Client: The target is the SH3 domain of Xenopus laevis Caskin-2.

Target sequence: SGILKVRALKDFWNAHDPTALNIRAGDLITVLEQHPDGRWKGHIHDPQKGTDRVGFFPPSIVEVISK

Starting minibinder: NAGGNKSLPELLRELREAAMRVEARFERGELSAREAYEALNTAFQRIYRQARSDAEKRRINELDQRLMLRLIRLVRRAAAQ

Predicted complex (target, then binder):
Amino acid sequence: SGILKVRALKDFWNAHDPTALNIRAGDLITVLEQHPDGRWKGHIHDPQKGTDRVGFFPPSIVEVISK
Amino acid sequence: NAGGNKSLPELLRELREAAMRVEARFERGELSAREAYEALNTAFQRIYRQARSDAEKRRINELDQRLMLRLIRLVRRAAAQ
């Protein structure tokens, strides 16, 4: 309800920008902020590895998962 | 808007202090989760643009990672109540 979740449709990688969220197609991303400059900030939790990553990504490469 | 004249330790301290204020306001019910994330990201971007080098940018981003994860955990804990 209050938490926007999206699924990545494509890979996204930017080795030259430390704020970028490295994304693989299929990743589930919790959206923390939809920044007015067009970037979104998201969080990915990997339950197999127990890791968390935060960063900016282009919303053009995701689809919204309802609810 | 130009690169700032503040040292890296001062920039990191300012970001930590901003995060502490956001967390306090969130815990007092003054901010929703969405507003808390927005506030912390606003502080991050303001401080990040003052970095003078790629090394400083990396250090500030690393701190932001830890502070954002801390806020996420705080938000999750509040939602469980």
């Amino acid at each position: 309800s209050g938490i926007l979740k999206v699924r990545a449709l494509k890979d996204f990688w930017n080795a030259h920008d430390p704020t970028a969220l490295n994304i693989r197609a299929g990743d589930l991303i919790t959206v923390l902020e939809q920044h007015p400059d067009g970037r979104w900030k998201g969080h990915i939790h990997d339950p197999q590895k127990g890791t968390d990553r935060v960063g900016f990504f282009p919303p053009s490469i995701v689809e919204v998962i309802s609810k | 808007n130009a690169g700032g004249n503040k040292s890296l330790p001062e920039l990191l301290r300012e970001l930590r202090e901003a995060a502490m204020r956001v967390e306090a306001r969130f815990e007092r019910g003054e901010l929703s989760a969405r507003e808390a994330y927005e506030a912390l990201n606003t502080a991050f971007q303001r401080i990040y643009r003052q970095a003078r080098s790629d090394a400083e940018k990396r250090r500030i981003n690393e701190l932001d990672q830890r502070l954002m994860l801390r806020l996420i955990r705080l938000v999750r804990r509040a939602a469980a109540q």

Consultant: Every structure and outcome here comes from computation, not from an assay.

Client: Is the binder variant p.Gln45Arg tighter or looser than the start?

Consultant: Looser, by prediction. Gln45, in binder helix 2, hydrogen-bonds to target His35 and Arg39. The variant has no reliable pose, but arginine would plausibly be repelled by Arg39.

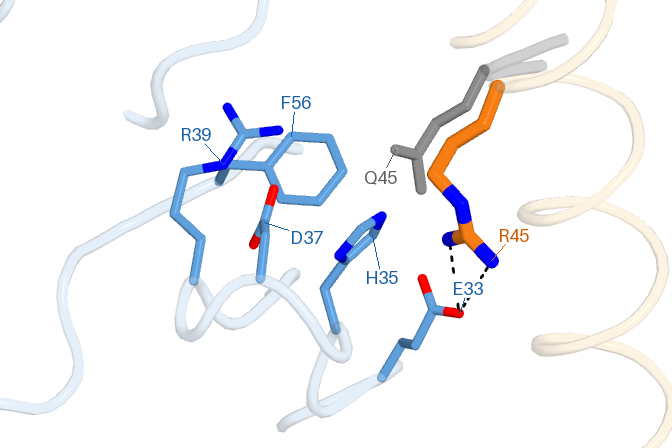
The p.Gln45Arg swap, with the old side chain gray, the new one orange, and target residues including His35 and Arg39 blue. The close-ups each come from a single predicted structure, whose polar contacts are dashed; some don't hold up in repeat predictions, and the text doesn't count them.

Client: What does p.Tyr37Trp do to binding?

Consultant: Decline, predicted to be large. Tyr37, in helix 2, rests against target Leu32. Tryptophan's bigger ring may not fit there, though the variant's placement is too uncertain to tell.

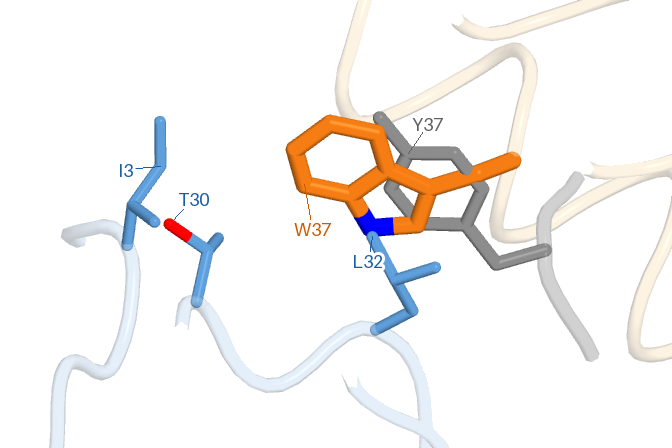
The p.Tyr37Trp swap with target Ile3, Thr30 and Leu32.

Client: What is your verdict on p.Met68Ile?

Consultant: Unfavourable; predicted binding falls sharply. Met68, in helix 3, lies against target Lys41 and Val54. No dependable pose emerges, but shorter, branched isoleucine probably lacks methionine's flexible reach.

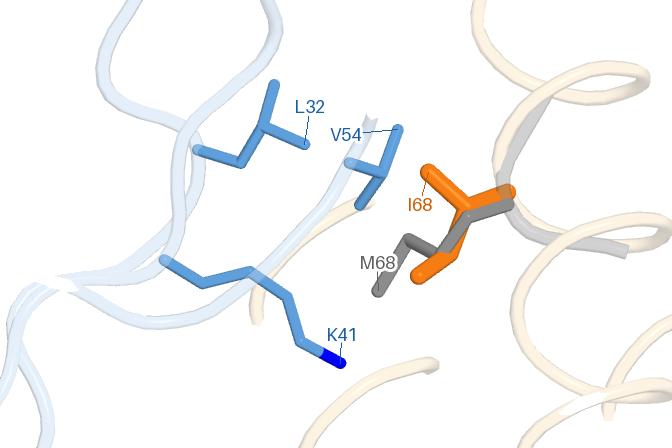
The p.Met68Ile swap with target Leu32, Lys41 and Val54.

Client: Do p.Gln65Asn and p.Ala78Lys together make the binder less effective?

Consultant: Yes, far less, as modelled. In helix 3, Gln65 hydrogen-bonds to the backbone of target Val54, while Ala78 has no lasting target contact. Asparagine may be too short for that bond, but the pose is unsettled and this variant cannot separate the swaps.

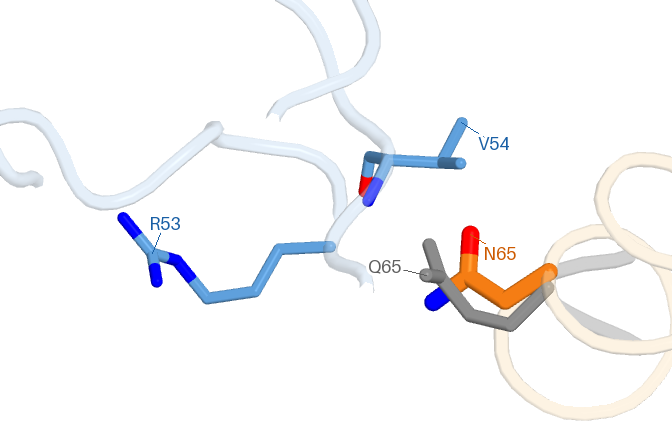
The p.Gln65Asn swap with target Arg53 and Val54.

Client: Could p.Asn41Phe weaken the interaction?

Consultant: Yes, it is expected to weaken it greatly. Asn41, in helix 2, hydrogen-bonds to target Glu33 and Lys41. The new contacts are uncertain, but phenylalanine cannot make those bonds and may crowd this polar spot.

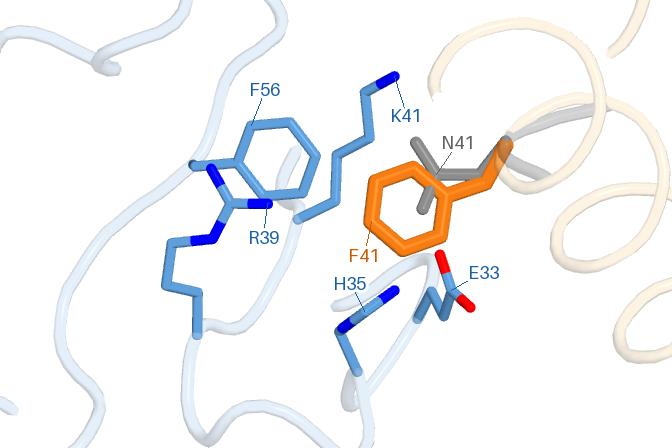
The p.Asn41Phe variant laid onto the earlier pose, with target Glu33, Lys41 and Phe56.

Client: Is p.Glu38Ala likely to hurt the interaction?

Consultant: No, it is predicted to help. Glu38, in helix 2, sits against target Glu33. Alanine keeps that contact, presumably without the repulsion between acids, and binder Met68 now also reaches target Leu32. This variant becomes the incumbent, the design that further swaps build on.

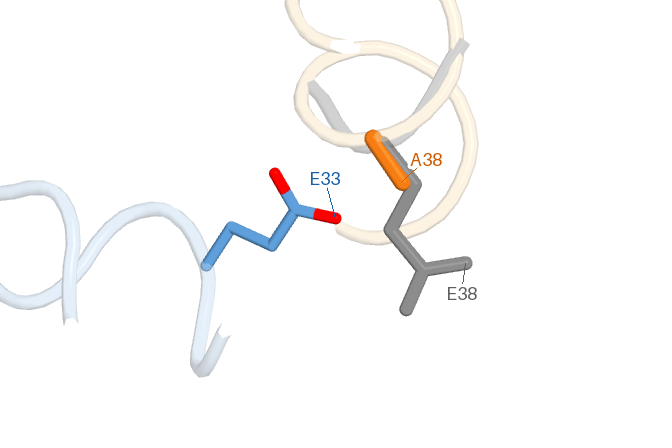
The p.Glu38Ala swap with target Glu33.

Client: Is p.Asn61Gln tighter or looser than the incumbent?

Consultant: Much looser, by prediction. Asn61, in helix 3, hydrogen-bonds to the backbone of target Pro18 and touches Thr19 in the same loop. Glutamine meets target Thr19 and Phe56 but loses the bond. The binder shifts, gaining contacts elsewhere while its Phe44 leaves target Thr19 and its Gln45 loses the bond to target Arg39. The extra length seems to spoil the fit.

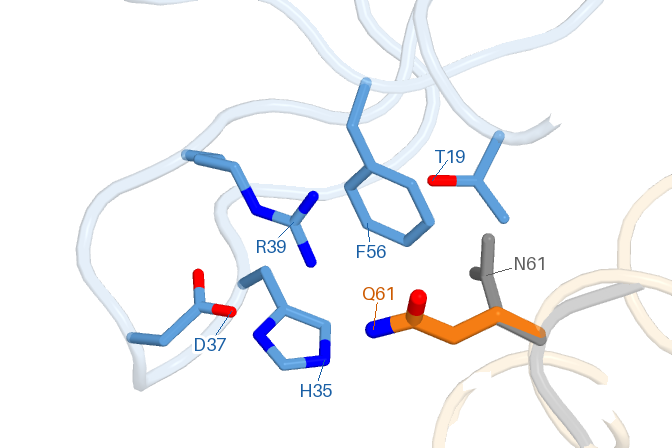
The p.Asn61Gln swap, old binder laid onto the new pose, with target Thr19 and Phe56.

Client: What does p.Tyr37Trp do with Ala38 in place?

Consultant: Decline, again large in the prediction. Tyrosine's contact with target Leu32 gives way to an unresolved pose. The same result in both backgrounds suggests that tryptophan itself suits this position poorly.

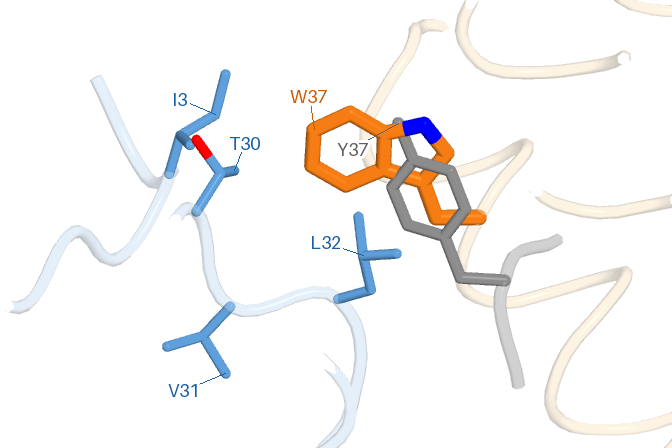
The p.Tyr37Trp swap with target Ile3, Thr30, Val31 and Leu32.

Client: What is your verdict on p.Asp64Pro with p.Ile72Val?

Consultant: Unfavourable; computed binding drops steeply. Asp64 forms a salt bridge with target Lys41, and Ile72 nestles against target Leu32 and His43. Proline removes the charge and may kink helix 3, while valine offers less reach. Either could matter, and no trustworthy pose settles it.

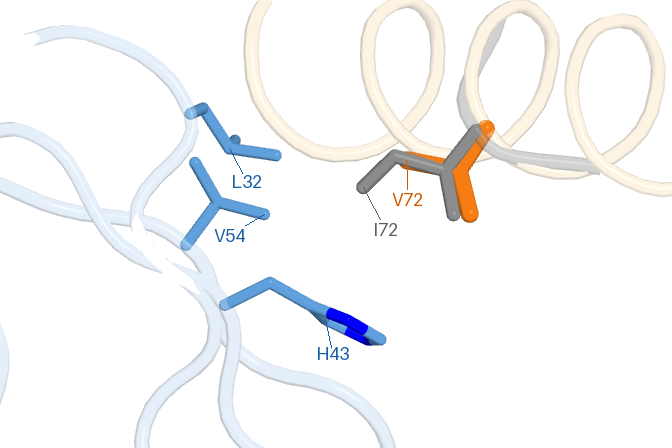
The p.Ile72Val swap, variant laid onto the earlier pose, with target Leu32, His43 and Val54.

Client: Does p.Arg46Glu make the binder less effective?

Consultant: No, about equally effective, as modelled. Neither side chain at this helix 2 position steadily touches the target, which probably explains why reversing the charge matters little. The incumbent keeps Arg46.

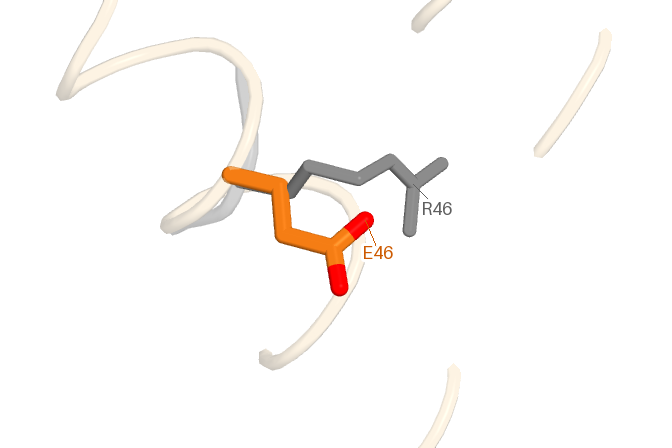
The p.Arg46Glu swap, with no target residue near enough to draw.

Client: Could p.Gln45Glu weaken the interaction?

Consultant: Unlikely; it is predicted to strengthen it greatly. Glutamate keeps the hydrogen bond to target His35 and turns the one to target Arg39 into a salt bridge. That apparently outweighs losing contact with target Phe56 and sitting near the like charge of target Asp37. Charge pairing would also explain arginine's earlier result. Glu45 joins Ala38 in the incumbent.

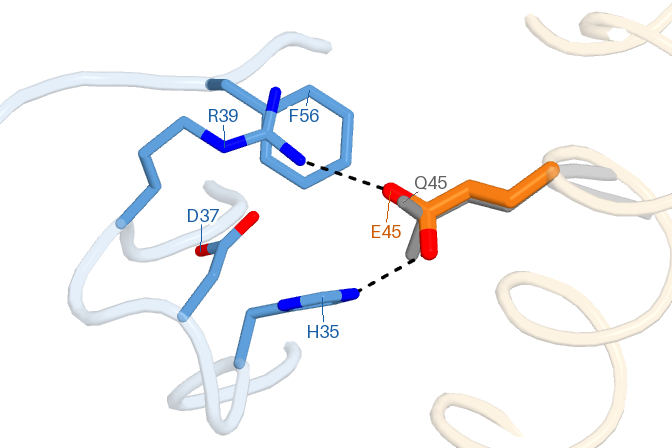
The p.Gln45Glu swap with target His35, Asp37, Arg39 and Phe56.

Client: Is p.Asn41Tyr with p.Asn61Ser likely to hurt?

Consultant: Yes, badly, according to the prediction. The asparagines bond to target Glu33 and Lys41, and to the target's Pro18 backbone, respectively. Tyrosine may be too bulky, like phenylalanine before it, and serine too short, but the pose is unclear and neither swap is isolated.

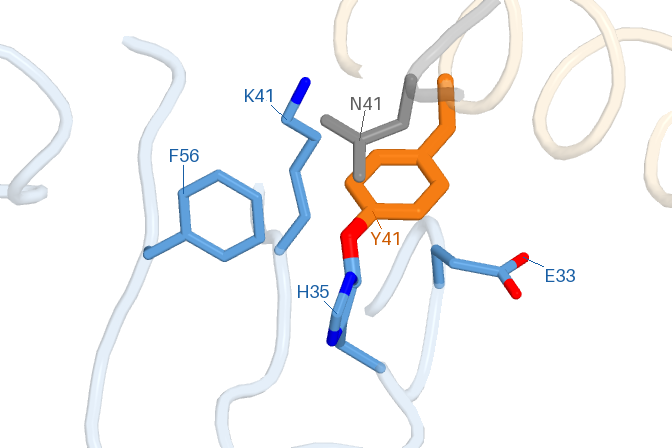
The p.Asn41Tyr swap with target Glu33, His35, Lys41 and Phe56.

Client: Is p.Phe44Leu with p.Glu45Arg tighter or looser than the incumbent?

Consultant: Far looser, by prediction. Phe44, in helix 2, leans on target Thr19, whereas leucine only grazes target Lys41. Arg45 pairs with target Glu33, replacing the bridge to target Arg39. The binder shifts, and its Asn41 loses the hydrogen bond to Glu33. Repulsion from Arg39 is plausible, though losing the ring may contribute.

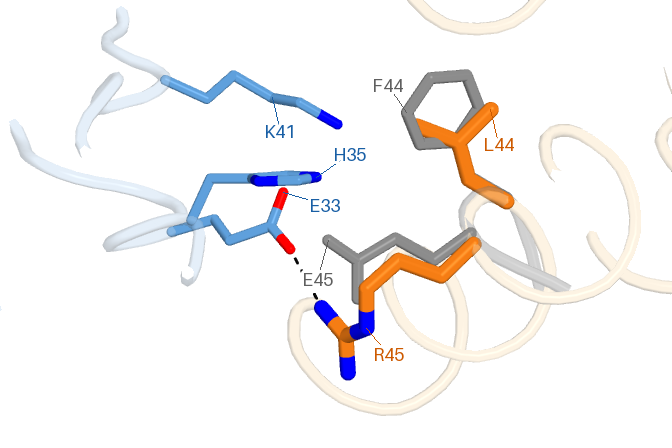
The p.Phe44Leu and p.Glu45Arg swaps, old binder laid onto the new pose, with target Glu33, His35 and Lys41.

Client: What comes of p.Asp64Thr with p.Met68Phe?

Consultant: Decline, computed to be large. Threonine gives up the salt bridge to target Lys41, while phenylalanine retains methionine's contacts with target Lys41 and Val54. The missing bridge is a reasonable suspect, but the rigid ring could also fit less well.

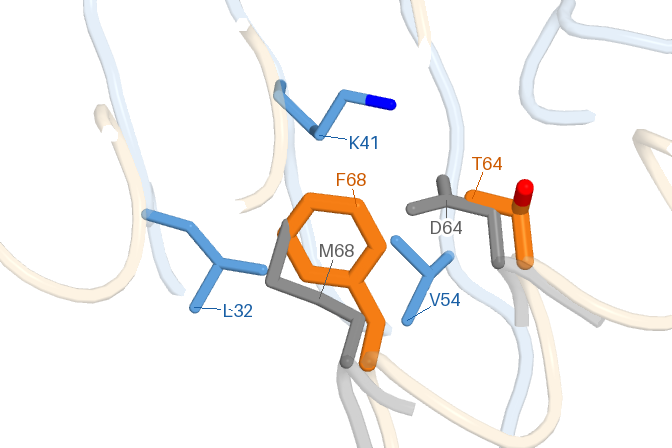
The p.Asp64Thr and p.Met68Phe swaps with target Leu32, Lys41 and Val54.

Client: What is your verdict on p.Gln65Asn alone?

Consultant: Unfavourable; predicted binding falls a long way. Asparagine merely brushes target Val54, losing glutamine's backbone hydrogen bond, and binder Asn41 no longer lies snugly against target Lys41. Both side chains are amides, so length appears decisive. This swap could suffice to explain the earlier result with p.Ala78Lys.

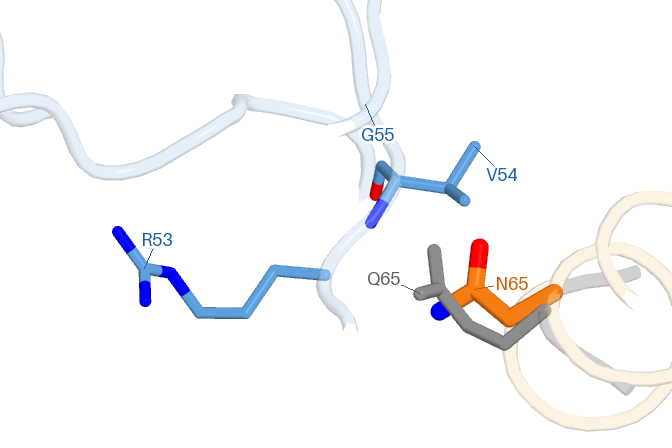
The p.Gln65Asn swap with target Arg53, Val54 and Gly55.

Client: Do p.Leu15Phe and p.Asp54Tyr together make the binder less effective?

Consultant: No, more effective, as modelled. Position 15, in helix 1, has no stable target contact before or after. Asp54, in helix 3, has none either, but tyrosine hydrogen-bonds to the backbone of target Ala15 and lies against target Pro18, where binder Asn61 now also nestles. This broader hold on the loop may explain the gain, although Phe15 could help indirectly. Both swaps enter the incumbent.

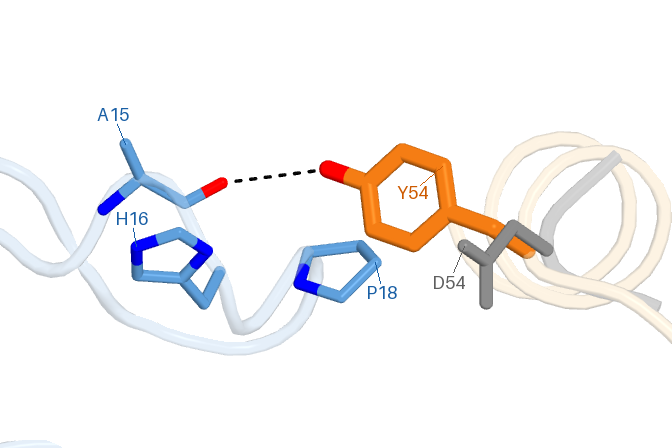
The p.Asp54Tyr swap with target Ala15, His16 and Pro18.

Client: Is p.Tyr48Glu likely to hurt the interaction?

Consultant: Yes, the predicted loss is large. Tyr48, in helix 2, rests on target Thr19. Glutamate instead forms a salt bridge with target Arg39, and binder Asn61 loses its close fit against target Pro18. With binder Glu45 already engaging Arg39, another acid probably cannot repay the lost aromatic contact.

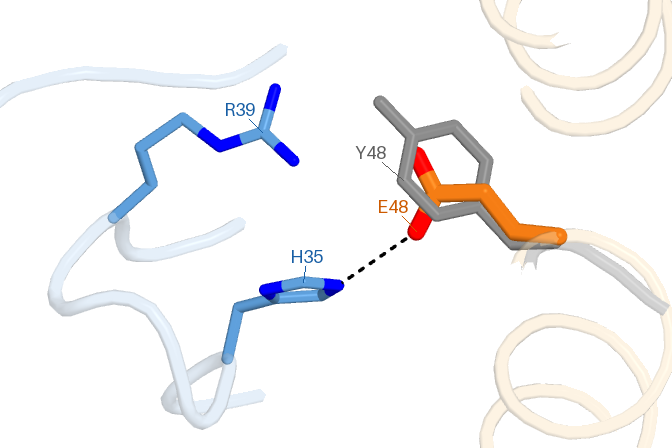
The p.Tyr48Glu swap, old binder laid onto the new pose, with target His35 and Arg39.

Client: Which variant ranks highest overall?

Consultant: The incumbent carrying p.Leu15Phe, p.Glu38Ala, p.Gln45Glu and p.Asp54Tyr. Its interface is confidently modelled, and its predicted binding is far better than the start's.

Final sequence: NAGGNKSLPELLREFREAAMRVEARFERGELSAREAYAALNTAFERIYRQARSYAEKRRINELDQRLMLRLIRLVRRAAAQ

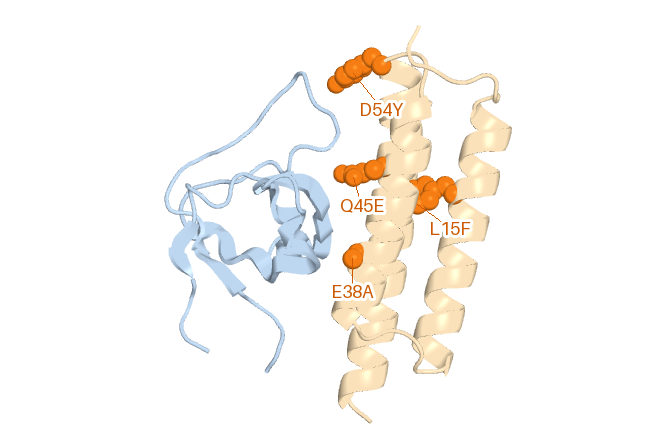
The final complex, target pale blue and binder pale orange, with side chains that differ from the start as orange spheres.

Client: What does this target want from a binder?

Consultant: The predictions favor matched charges along helices 2 and 3: Glu45 facing target Arg39, Asp64 facing target Lys41, and neutral Ala38 beside target Glu33. They favor amides of particular lengths: Asn41 for target Glu33 and Lys41, Asn61 for the backbone of target Pro18, and Gln65 for that of target Val54.

Around these, Tyr37, Met68 and Ile72 cover target Leu32, with Met68 also reaching Val54. Aromatic Phe44, Tyr48 and Tyr54 meet the target's loop at Pro18 and Thr19. The evidence for binder positions 44, 54, 64 and 72 is less direct, since they change only in paired swaps.

On the binder, the predictions argue against arginine at 45, tryptophan at 37, aromatic rings at 41, isoleucine at 68, a longer amide at 61 or a shorter one at 65, and trading the ring at 48 for a salt bridge.